Designing a minibinder against a Symploca transposase

An isoleucine on a loop near the start of the target chain stands out at this site, offering a binder both a greasy side chain and a backbone to hydrogen bond with. The target is a transposase family protein from an unclassified Symploca, and the binder is a helical chain of 67 residues.

Target sequence: MKTISVPFTTEVISNNQVSSVEQTEAGELIIGIEAILSDLYQPIQETKQYPFEISDTYTVMVQELGLPNQKVRYKVAVKQCYFIDGNNLKHHFNWPVKGLSLRLGISEAVIYKMIYFLQNTNLSFVEISNLLNDLYQVKPCAGVLNFMQANYLR

Starting binder: SELVKALKELFRLINKVKAAKTKKDGFKALKELLKFIEENFEKNSESYIQYIALVKKFAKEIEDLPN

Modelled complex:
């Protein structure tokens, strides 16, 4: 069998359920991901006290570190949940998906790589974005760059 | 397509380890996973190192399962 070489982090694969593995006609690897919902893994303290219900599920595409010749994305099934507290108030939350930033549309591994370049080079945020695209086929949106600038000053 | 088939098998083996309820079943599944990694990953590559670290993490977790 040919040698496997993939850069994506084991945190996502080991802590979530992989629901599918597909390759597009363009050769992009798409991995289906969903959180493992377990009584032992409560995302907020209040859900231990109050039972929660899944109200909806929707799909988000998240970019992962690839290779120069292999783009990788996650197809994430996000579970929207709610619970009703002791005052009969409804509280909404999304079940977190370990290793991913759903808001930013990138894996945490992408964030850590950007931090690495910020700390170890004199590259601008734009130059780091171009480097991520060349090395890992990840195109962080302007929102990601703004988040990085606001939280990791140069 | 060969990559997809290999990844499906990798993920099946990982899920088998995670589903184990006893030390015996856990270590049996872990040996299968380790064999797959040794046969299909380039030794000392970044991928190999990451998945060997995962095997070590799983071994510690399996030690906590009932006999």
């Amino acid at each position: 069998m040919k040698t496997i070489s993939v850069p994506f982090t084991t945190e996502v694969i080991s802590n979530n359920q992989v629901s599918s593995v597909e390759q597009t006609e363009a050769g992009e690897l798409i991995i289906g991901i969903e959180a493992i919902l377990s009584d032992l893994y409560q995302p907020i303290q209040e859900t231990k006290q109050y039972p929660f219900e899944i109200s909806d599920t929707y799909t988000v595409m998240v970019q992962e570190l690839g290779l120069p010749n292999q783009k990788v994305r996650y197809k994430v099934a996000v579970k929207q949940c709610y619970f009703i507290d002791g005052n009969n108030l409804k509280h909404h939350f999304n079940w977190p998906v370990k290793g991913l930033s759903l808001r930013l549309g990138i894996s945490e591994a992408v964030i850590y790589k950007m931090i690495y370049f910020l700390q170890n080079t004199n590259l601008s945020f734009v130059e780091i974005s171009n480097l991520l695209n060349d090395l890992y086929q990840v195109k962080p949106c302007a929102g990601v760059l703004n988040f990085m600038q606001a939280n990791y000053l140069r | 397509s060969e990559l997809v088939k290999a990844l499906k098998e990798l993920f099946r083996l990982i899920n088998k380890v995670k589903a184990a309820k006893t030390k015996k079943d856990g270590f049996k599944a872990l040996k299968e996973l380790l064999k797959f990694i040794e046969e299909n990953f380039e030794k000392n590559s970044e991928s190999y190192i990451q998945y060997i670290a995962l095997v070590k993490k799983f071994a510690k977790e399996i030690e906590d399962l009932p006999n």

All structures and outcomes here are computed, so they are plausible but untested.

Numbered positions belong to the binder, while names such as I4, that isoleucine, belong to the target. Initially, the binder's first helix lies against strand residues including V21, its second meets I4, and its third runs past T10 and S14. Each variant is made from, and compared with, the best design so far, called the template.

Q: Take E to K at position 2, A to Q at 6 and F to Q at 11. Which is predicted to bind more tightly, variant or template?

A: The template, by far. The variant finds no dependable placement. The phenylalanine at 11 packed against I13, V18, V21 and I31, a hydrophobic patch that polar glutamine probably suits poorly. Position 6 lay against I4, and position 2 had no steady partner.

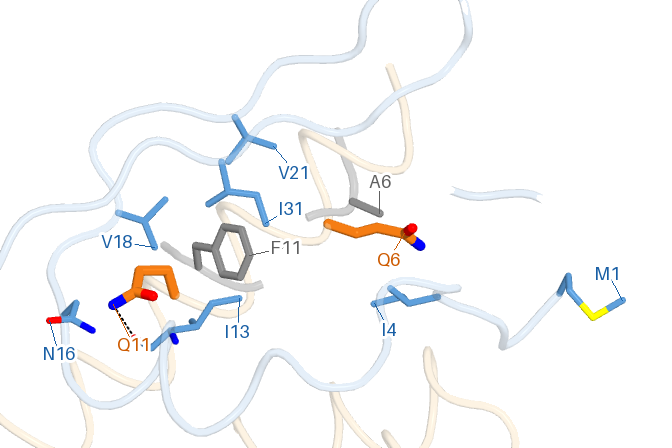
F to Q at 11 and A to Q at 6 near target I4, I13, V18, V21 and I31, with old side chains gray, new ones orange and target residues blue. Dashes in these pictures mark polar contacts in a single prediction; the description keeps to bonds found in a majority of the models.

Q: With K to E at position 43, I to A at 49 and Q to M at 50, is the modelled hold tighter?

A: Seemingly not; it stays similar. Positions 43 and 49 make no lasting target contact before or after. On the third helix, methionine at 50 rests on T9, which glutamine only grazed, without evident benefit. The template stays.

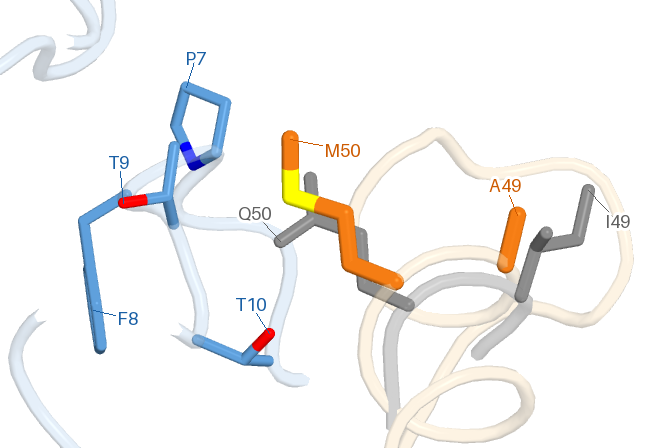
Q to M at 50 and I to A at 49, with target P7, F8, T9 and T10.

Q: Do F to V at position 36, S to L at 47 and L to Y at 54 help or hurt predicted binding?

A: They hurt badly, and no reliable complex emerges. The original residues packed on I4, hydrogen bonded to the V6 backbone, and packed on T10 and S14, respectively. Leucine's side chain cannot replace serine's hydrogen bond, but any of the swaps could be responsible.

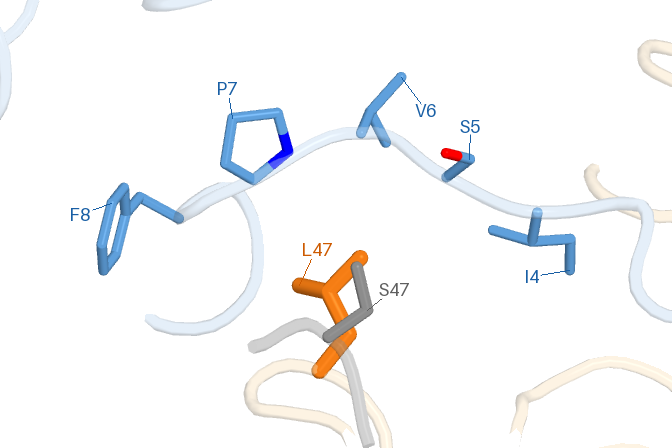
S to L at 47, with target I4 through F8.

Q: Would you expect tighter or looser binding from S to H at position 1, F to I at 11 and S to Q at 47?

A: Much looser, by prediction, with the binder's placement uncertain. Position 1 only brushed Q23. Isoleucine keeps 11 hydrophobic but may cover less of the patch than a ring, and glutamine may be too long to reproduce serine's bond to V6.

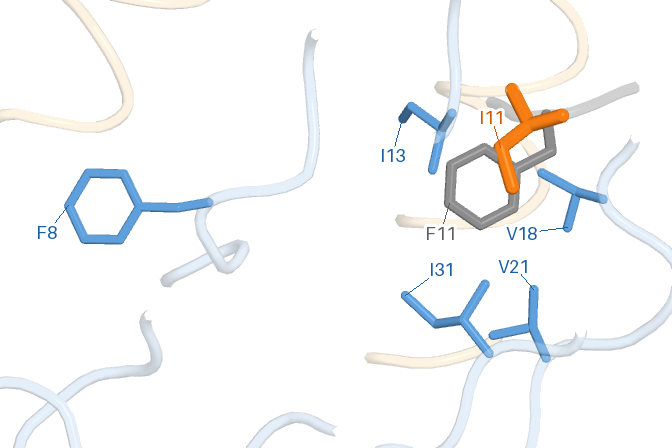
F to I at 11, with target F8, I13, V18, V21 and I31.

Q: What word describes the predicted effect of V to F at position 4, Y to F at 51 and K to S at 57?

A: Decline, and a steep one. Phenylalanine at 4 adds E22 and L29 to valine's partners, V21 and Q23. Position 51 extends from T10 to V6 and I13, while 57 gives up its faint touch on S14 and N15. Despite new backbone hydrogen bonds elsewhere, leucine at 7 leaves V21, hinting that the ring at 4 displaces the first helix.

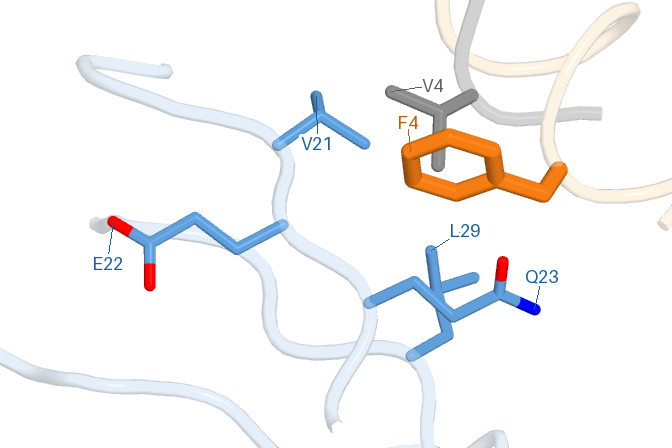
V to F at 4, with target V21, E22, Q23 and L29.

Q: Are K to Y at position 8, N to V at 40 and L to F at 54 a predicted upgrade?

A: No, a major downgrade, with no trustworthy docked arrangement. Lysine lay against V21, leucine against T10 and S14, and asparagine paired backbone to backbone with I4. Branched valine might disfavor the local shape that pairing needs, or the new rings might crowd their neighbors.

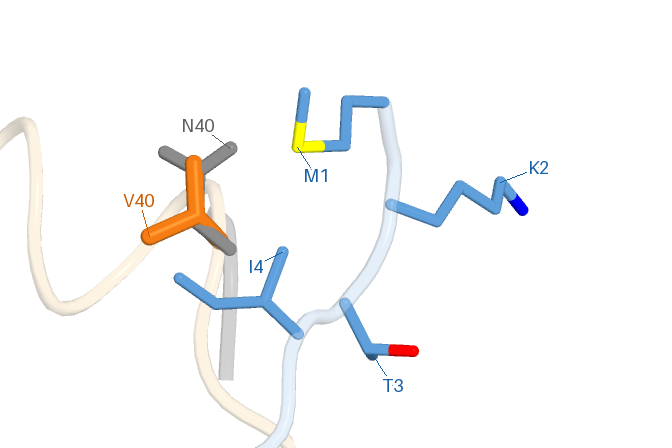
N to V at 40, with target M1, K2, T3 and I4.

Q: Compare the template with a variant carrying S to T at position 1, V to Y at 4 and F to M at 36. Which should bind more tightly?

A: The template, by a wide computed margin. Threonine hydrogen bonds to Q23 and tyrosine to the V21 backbone, but methionine scarcely reaches I4. Position 7 again leaves V21 with a ring at 4, and lysine at 18 trades the S14 backbone for that of I13. New hydrogen bonds may not repay disturbed packing.

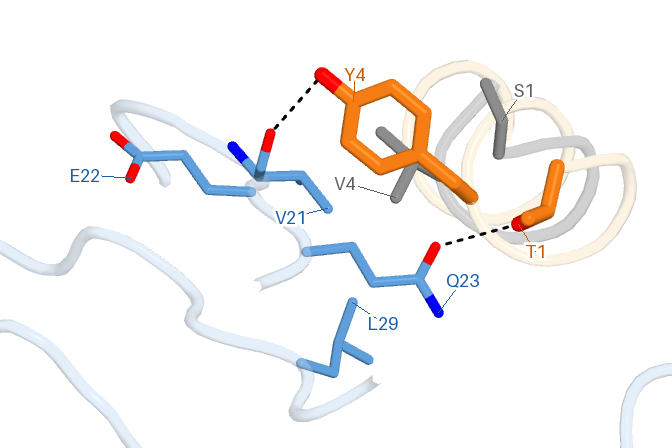
V to Y at 4 and S to T at 1, with target V21, E22, Q23 and L29.

Q: Does the modelled grip tighten with S to I at position 47, Q to M at 50 and Y to F at 51?

A: Seemingly not; it loosens greatly. Isoleucine packs on V6 but forfeits the hydrogen bond to its backbone. Methionine lies on T9, and phenylalanine keeps T10 while adding I13. Since methionine at 50 appeared earlier without apparent harm, suspicion falls on the hydroxyl groups removed from 47 and 51.

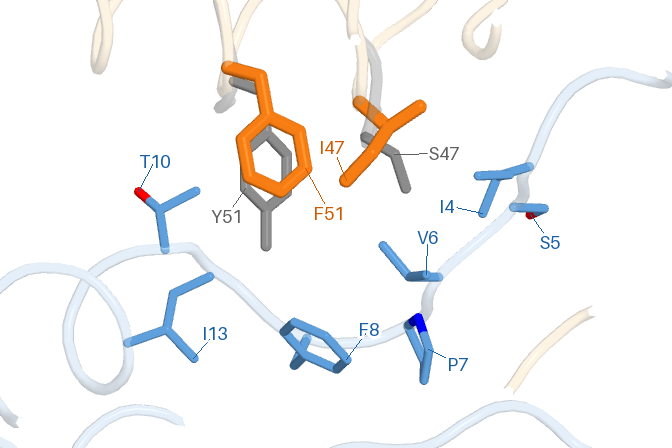
Y to F at 51 and S to I at 47, with target V6, F8, T10 and I13.

Q: Say whether A to Q at position 6, F to Y at 36 and F to Y at 41 help or hurt predicted binding.

A: They hurt. Glutamine keeps I4, and tyrosine at loop position 41 adds V6 to I4, but tyrosine at 36 nearly loses I4. Its hydroxyl may fit this greasy spot poorly. Position 18 also shifts its bond from S14 to I13.

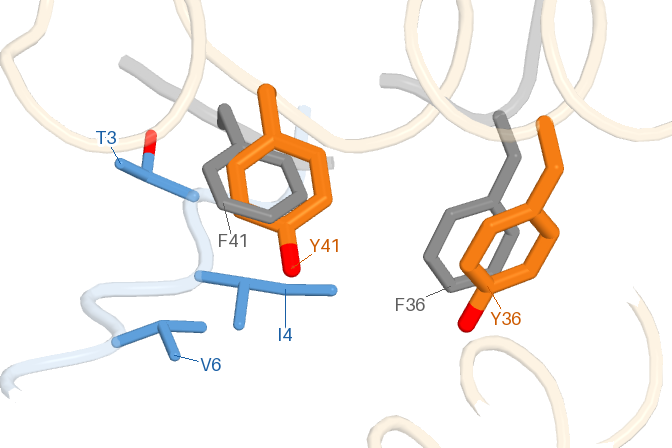
F to Y at both 41 and 36, with target T3, I4 and V6.

Q: Could you tell me how L to V at position 7 and K to Q at 57 change the expected binding?

A: It is predicted to loosen. Valine keeps V21 but seems too short to reach L29. Glutamine lacks lysine's glancing contact with S14 and N15, and position 54 slips off S14. Positions 41 and 51 gain V6, apparently without compensating.

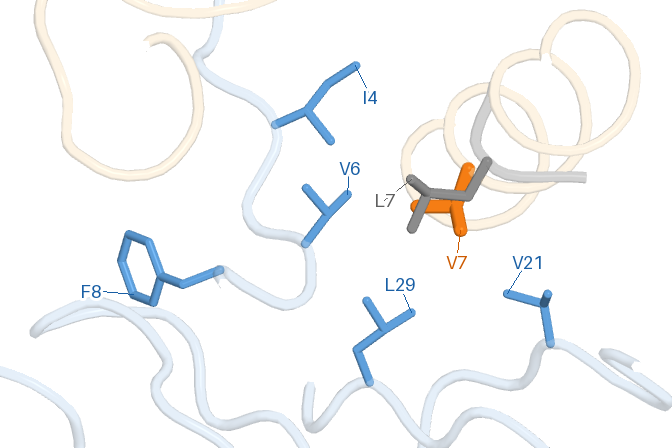
L to V at 7, with target V6, V21 and L29.

Q: What is the computed consequence of L to Y at position 3 and K to Q at 18?

A: Improvement. Leucine only skimmed Q70, whereas tyrosine hydrogen bonds to the S5 backbone. Lysine bonded to the S14 backbone; glutamine bonds to the backbones of I13, S14 and N16 and packs on I36. An amide both donates and accepts hydrogen bonds, which plausibly suits this exposed backbone. Asparagine at 15 also gains the V18 backbone. The swaps share the credit, and both enter the template.

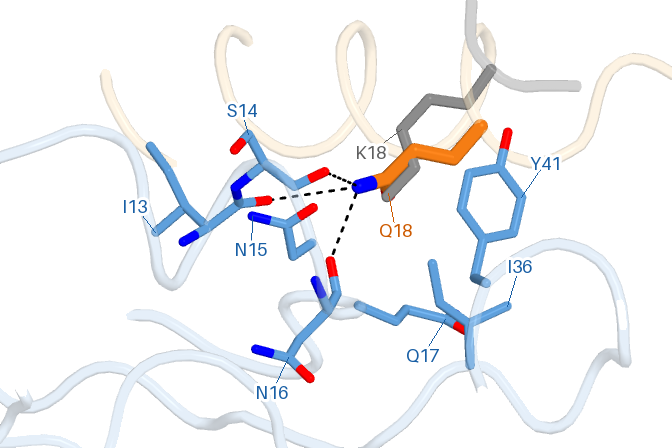
K to Q at 18, with target I13, S14, N16 and I36.

Q: Is combining I to L at position 14, F to M at 36 and F to Y at 58 an upgrade in the prediction?

A: No, a downgrade. Two marginal contacts firm up, as leucine packs on I13 and tyrosine bonds to the S14 backbone. However, methionine again hardly meets I4, and position 4 comes off V21. Those hydrophobic losses may outweigh the gains.

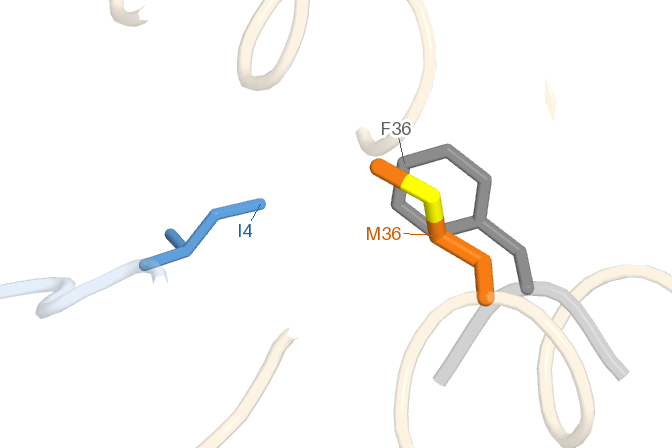
F to M at 36, with target I4.

Q: Set L to F at position 7, F to L at 41 and L to M at 54 against the template. Which is modelled as the tighter binder?

A: The template. Positions 41 and 54 keep their partners, and phenylalanine at 7 adds S5, V6 and P7 to V21 and L29. Yet position 4 loses V21 and position 11 loses F8, so the larger ring may push its neighbors off the target.

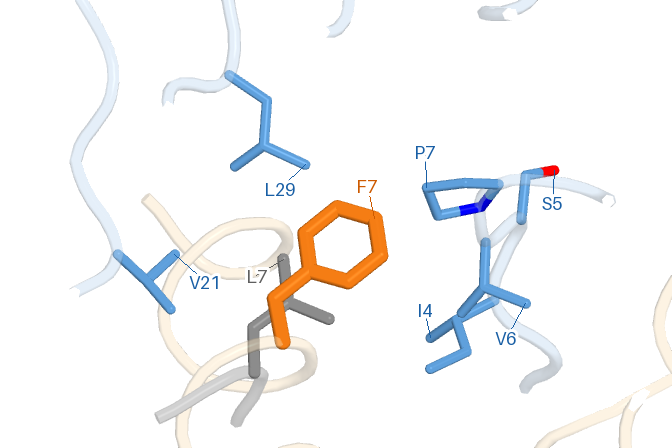
L to F at 7, with target S5, V6, P7, V21 and L29.

Q: With N to S at position 40, Q to T at 50 and L to Y at 54, is the binder expected to hold on more tightly?

A: Seemingly not; its predicted grip loosens. Serine preserves the backbone pairing with I4, while threonine loses glutamine's light contacts. Tyrosine stays on S14 and bonds to the T10 backbone, but position 51 leaves T10, and positions 4 and 7 leave V21. Bulk at 54 may tilt the binder.

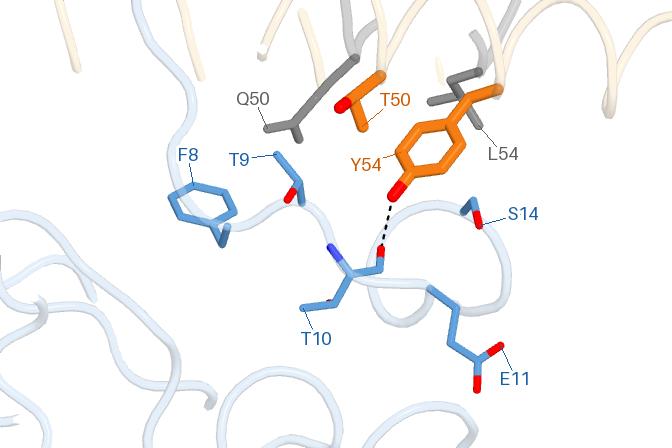
L to Y at 54 and Q to T at 50, with target T9, T10 and S14.

Q: Do V to A at position 4 and F to W at 11 help or hurt, by prediction?

A: They hurt severely, leaving the binding arrangement unresolved. Alanine offers V21 and Q23 less surface than valine did, and tryptophan may be too large for the patch phenylalanine covered. Their effects cannot be separated.

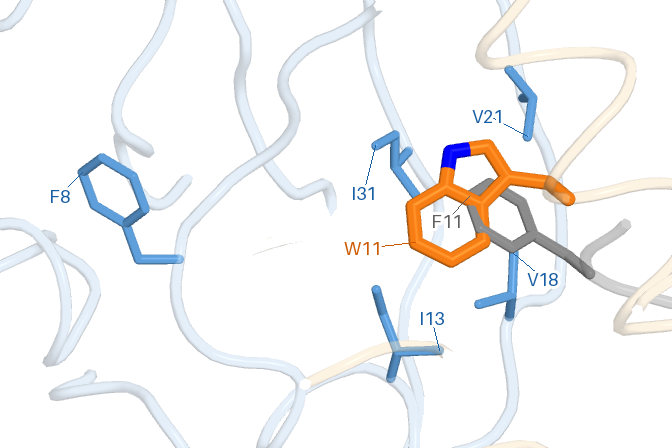
F to W at 11, with target F8, I13, V18, V21 and I31.

Q: Would you say K to A at position 8, K to R at 31 and K to R at 57 tighten or loosen modelled binding?

A: They tighten it. Where lysine at 57 hovered near S14 and N15, arginine hydrogen bonds to both, including the S14 backbone. Its broad, donor-rich tip suits these polar partners and is the likeliest, though unproven, explanation. Alanine at 8 has less contact with V21, and 31 still has no steady partner. All three swaps join the template.

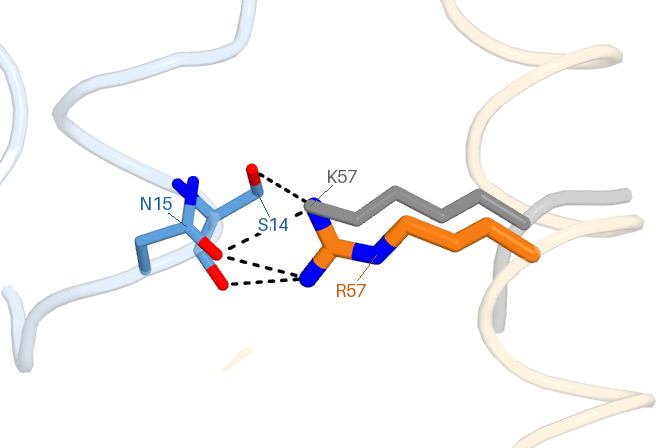
K to R at 57, with target S14 and N15.

Q: Which word sums up the predicted effect of F to M at position 41, E to P at 46 and Y to W at 48?

A: Improvement, though the contacts do not clearly explain it. Methionine keeps I4 but drops V6, and neither 46 nor 48 steadily touches the target. Position 7 gains V6 and position 50 bonds to the F8 backbone, while contacts at 1, 40 and 42 are lost. Proline might steady the start of the third helix. All three swaps are kept.

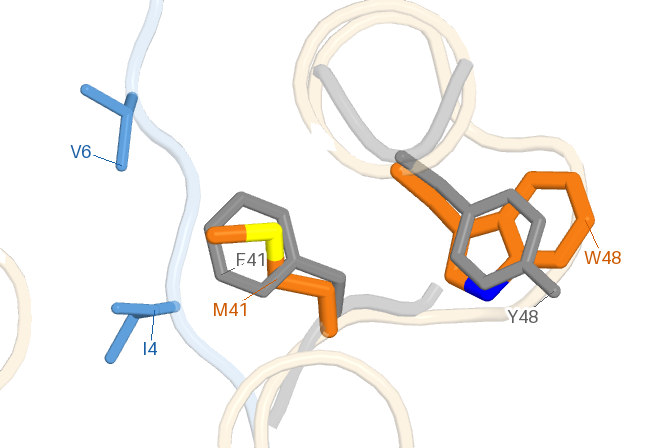
F to M at 41 and Y to W at 48, with target I4 and V6.

That variant is the best overall, predicted to bind far better than the starting design, with a confidently modelled interface. It carries Y at 3, A at 8, Q at 18, R at 31, M at 41, P at 46, W at 48 and R at 57.

Final binder: SEYVKALAELFRLINKVQAAKTKKDGFKALRELLKFIEENMEKNSPSWIQYIALVKRFAKEIEDLPN

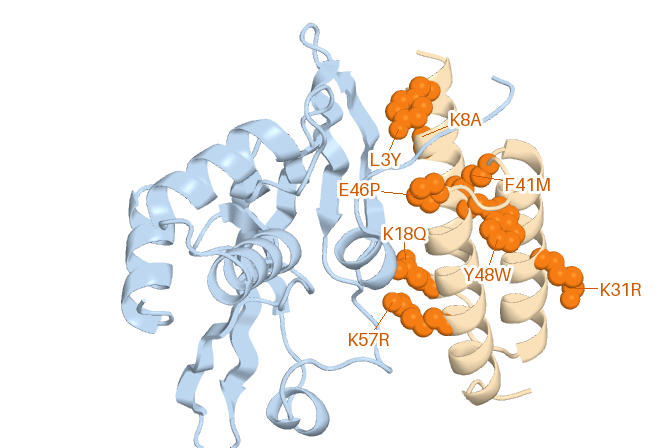
The final complex, with the target pale blue, the binder pale orange and side chains that differ from the start as orange spheres.

What does this target want? Every variant combined swaps, so lessons about single positions are inferences. The predictions favor closely fitted hydrophobic side chains: valine at 4 against V21, leucine at 7 reaching L29, phenylalanine at 11 over I13, V18, V21 and I31, phenylalanine at 36 and methionine at 41 against I4, and tyrosine at 51 with leucine at 54 along T10.

Around these, they favor groups that hydrogen bond to exposed target backbone: tyrosine at 3 for S5, asparagine at 15 for V18, glutamine at 18 for S14 and N16, the main chain at 40 for I4, small serine at 47 for V6, glutamine at 50 for F8 and T10, and arginine at 57 for S14, with N15's side chain alongside.

They disfavor rings at 4, 7 and 54, smaller side chains at 4 and 7, and every replacement tried at 11, 36 and 47. Above all, avoid adding contacts at the expense of the existing packing on V21 and I4.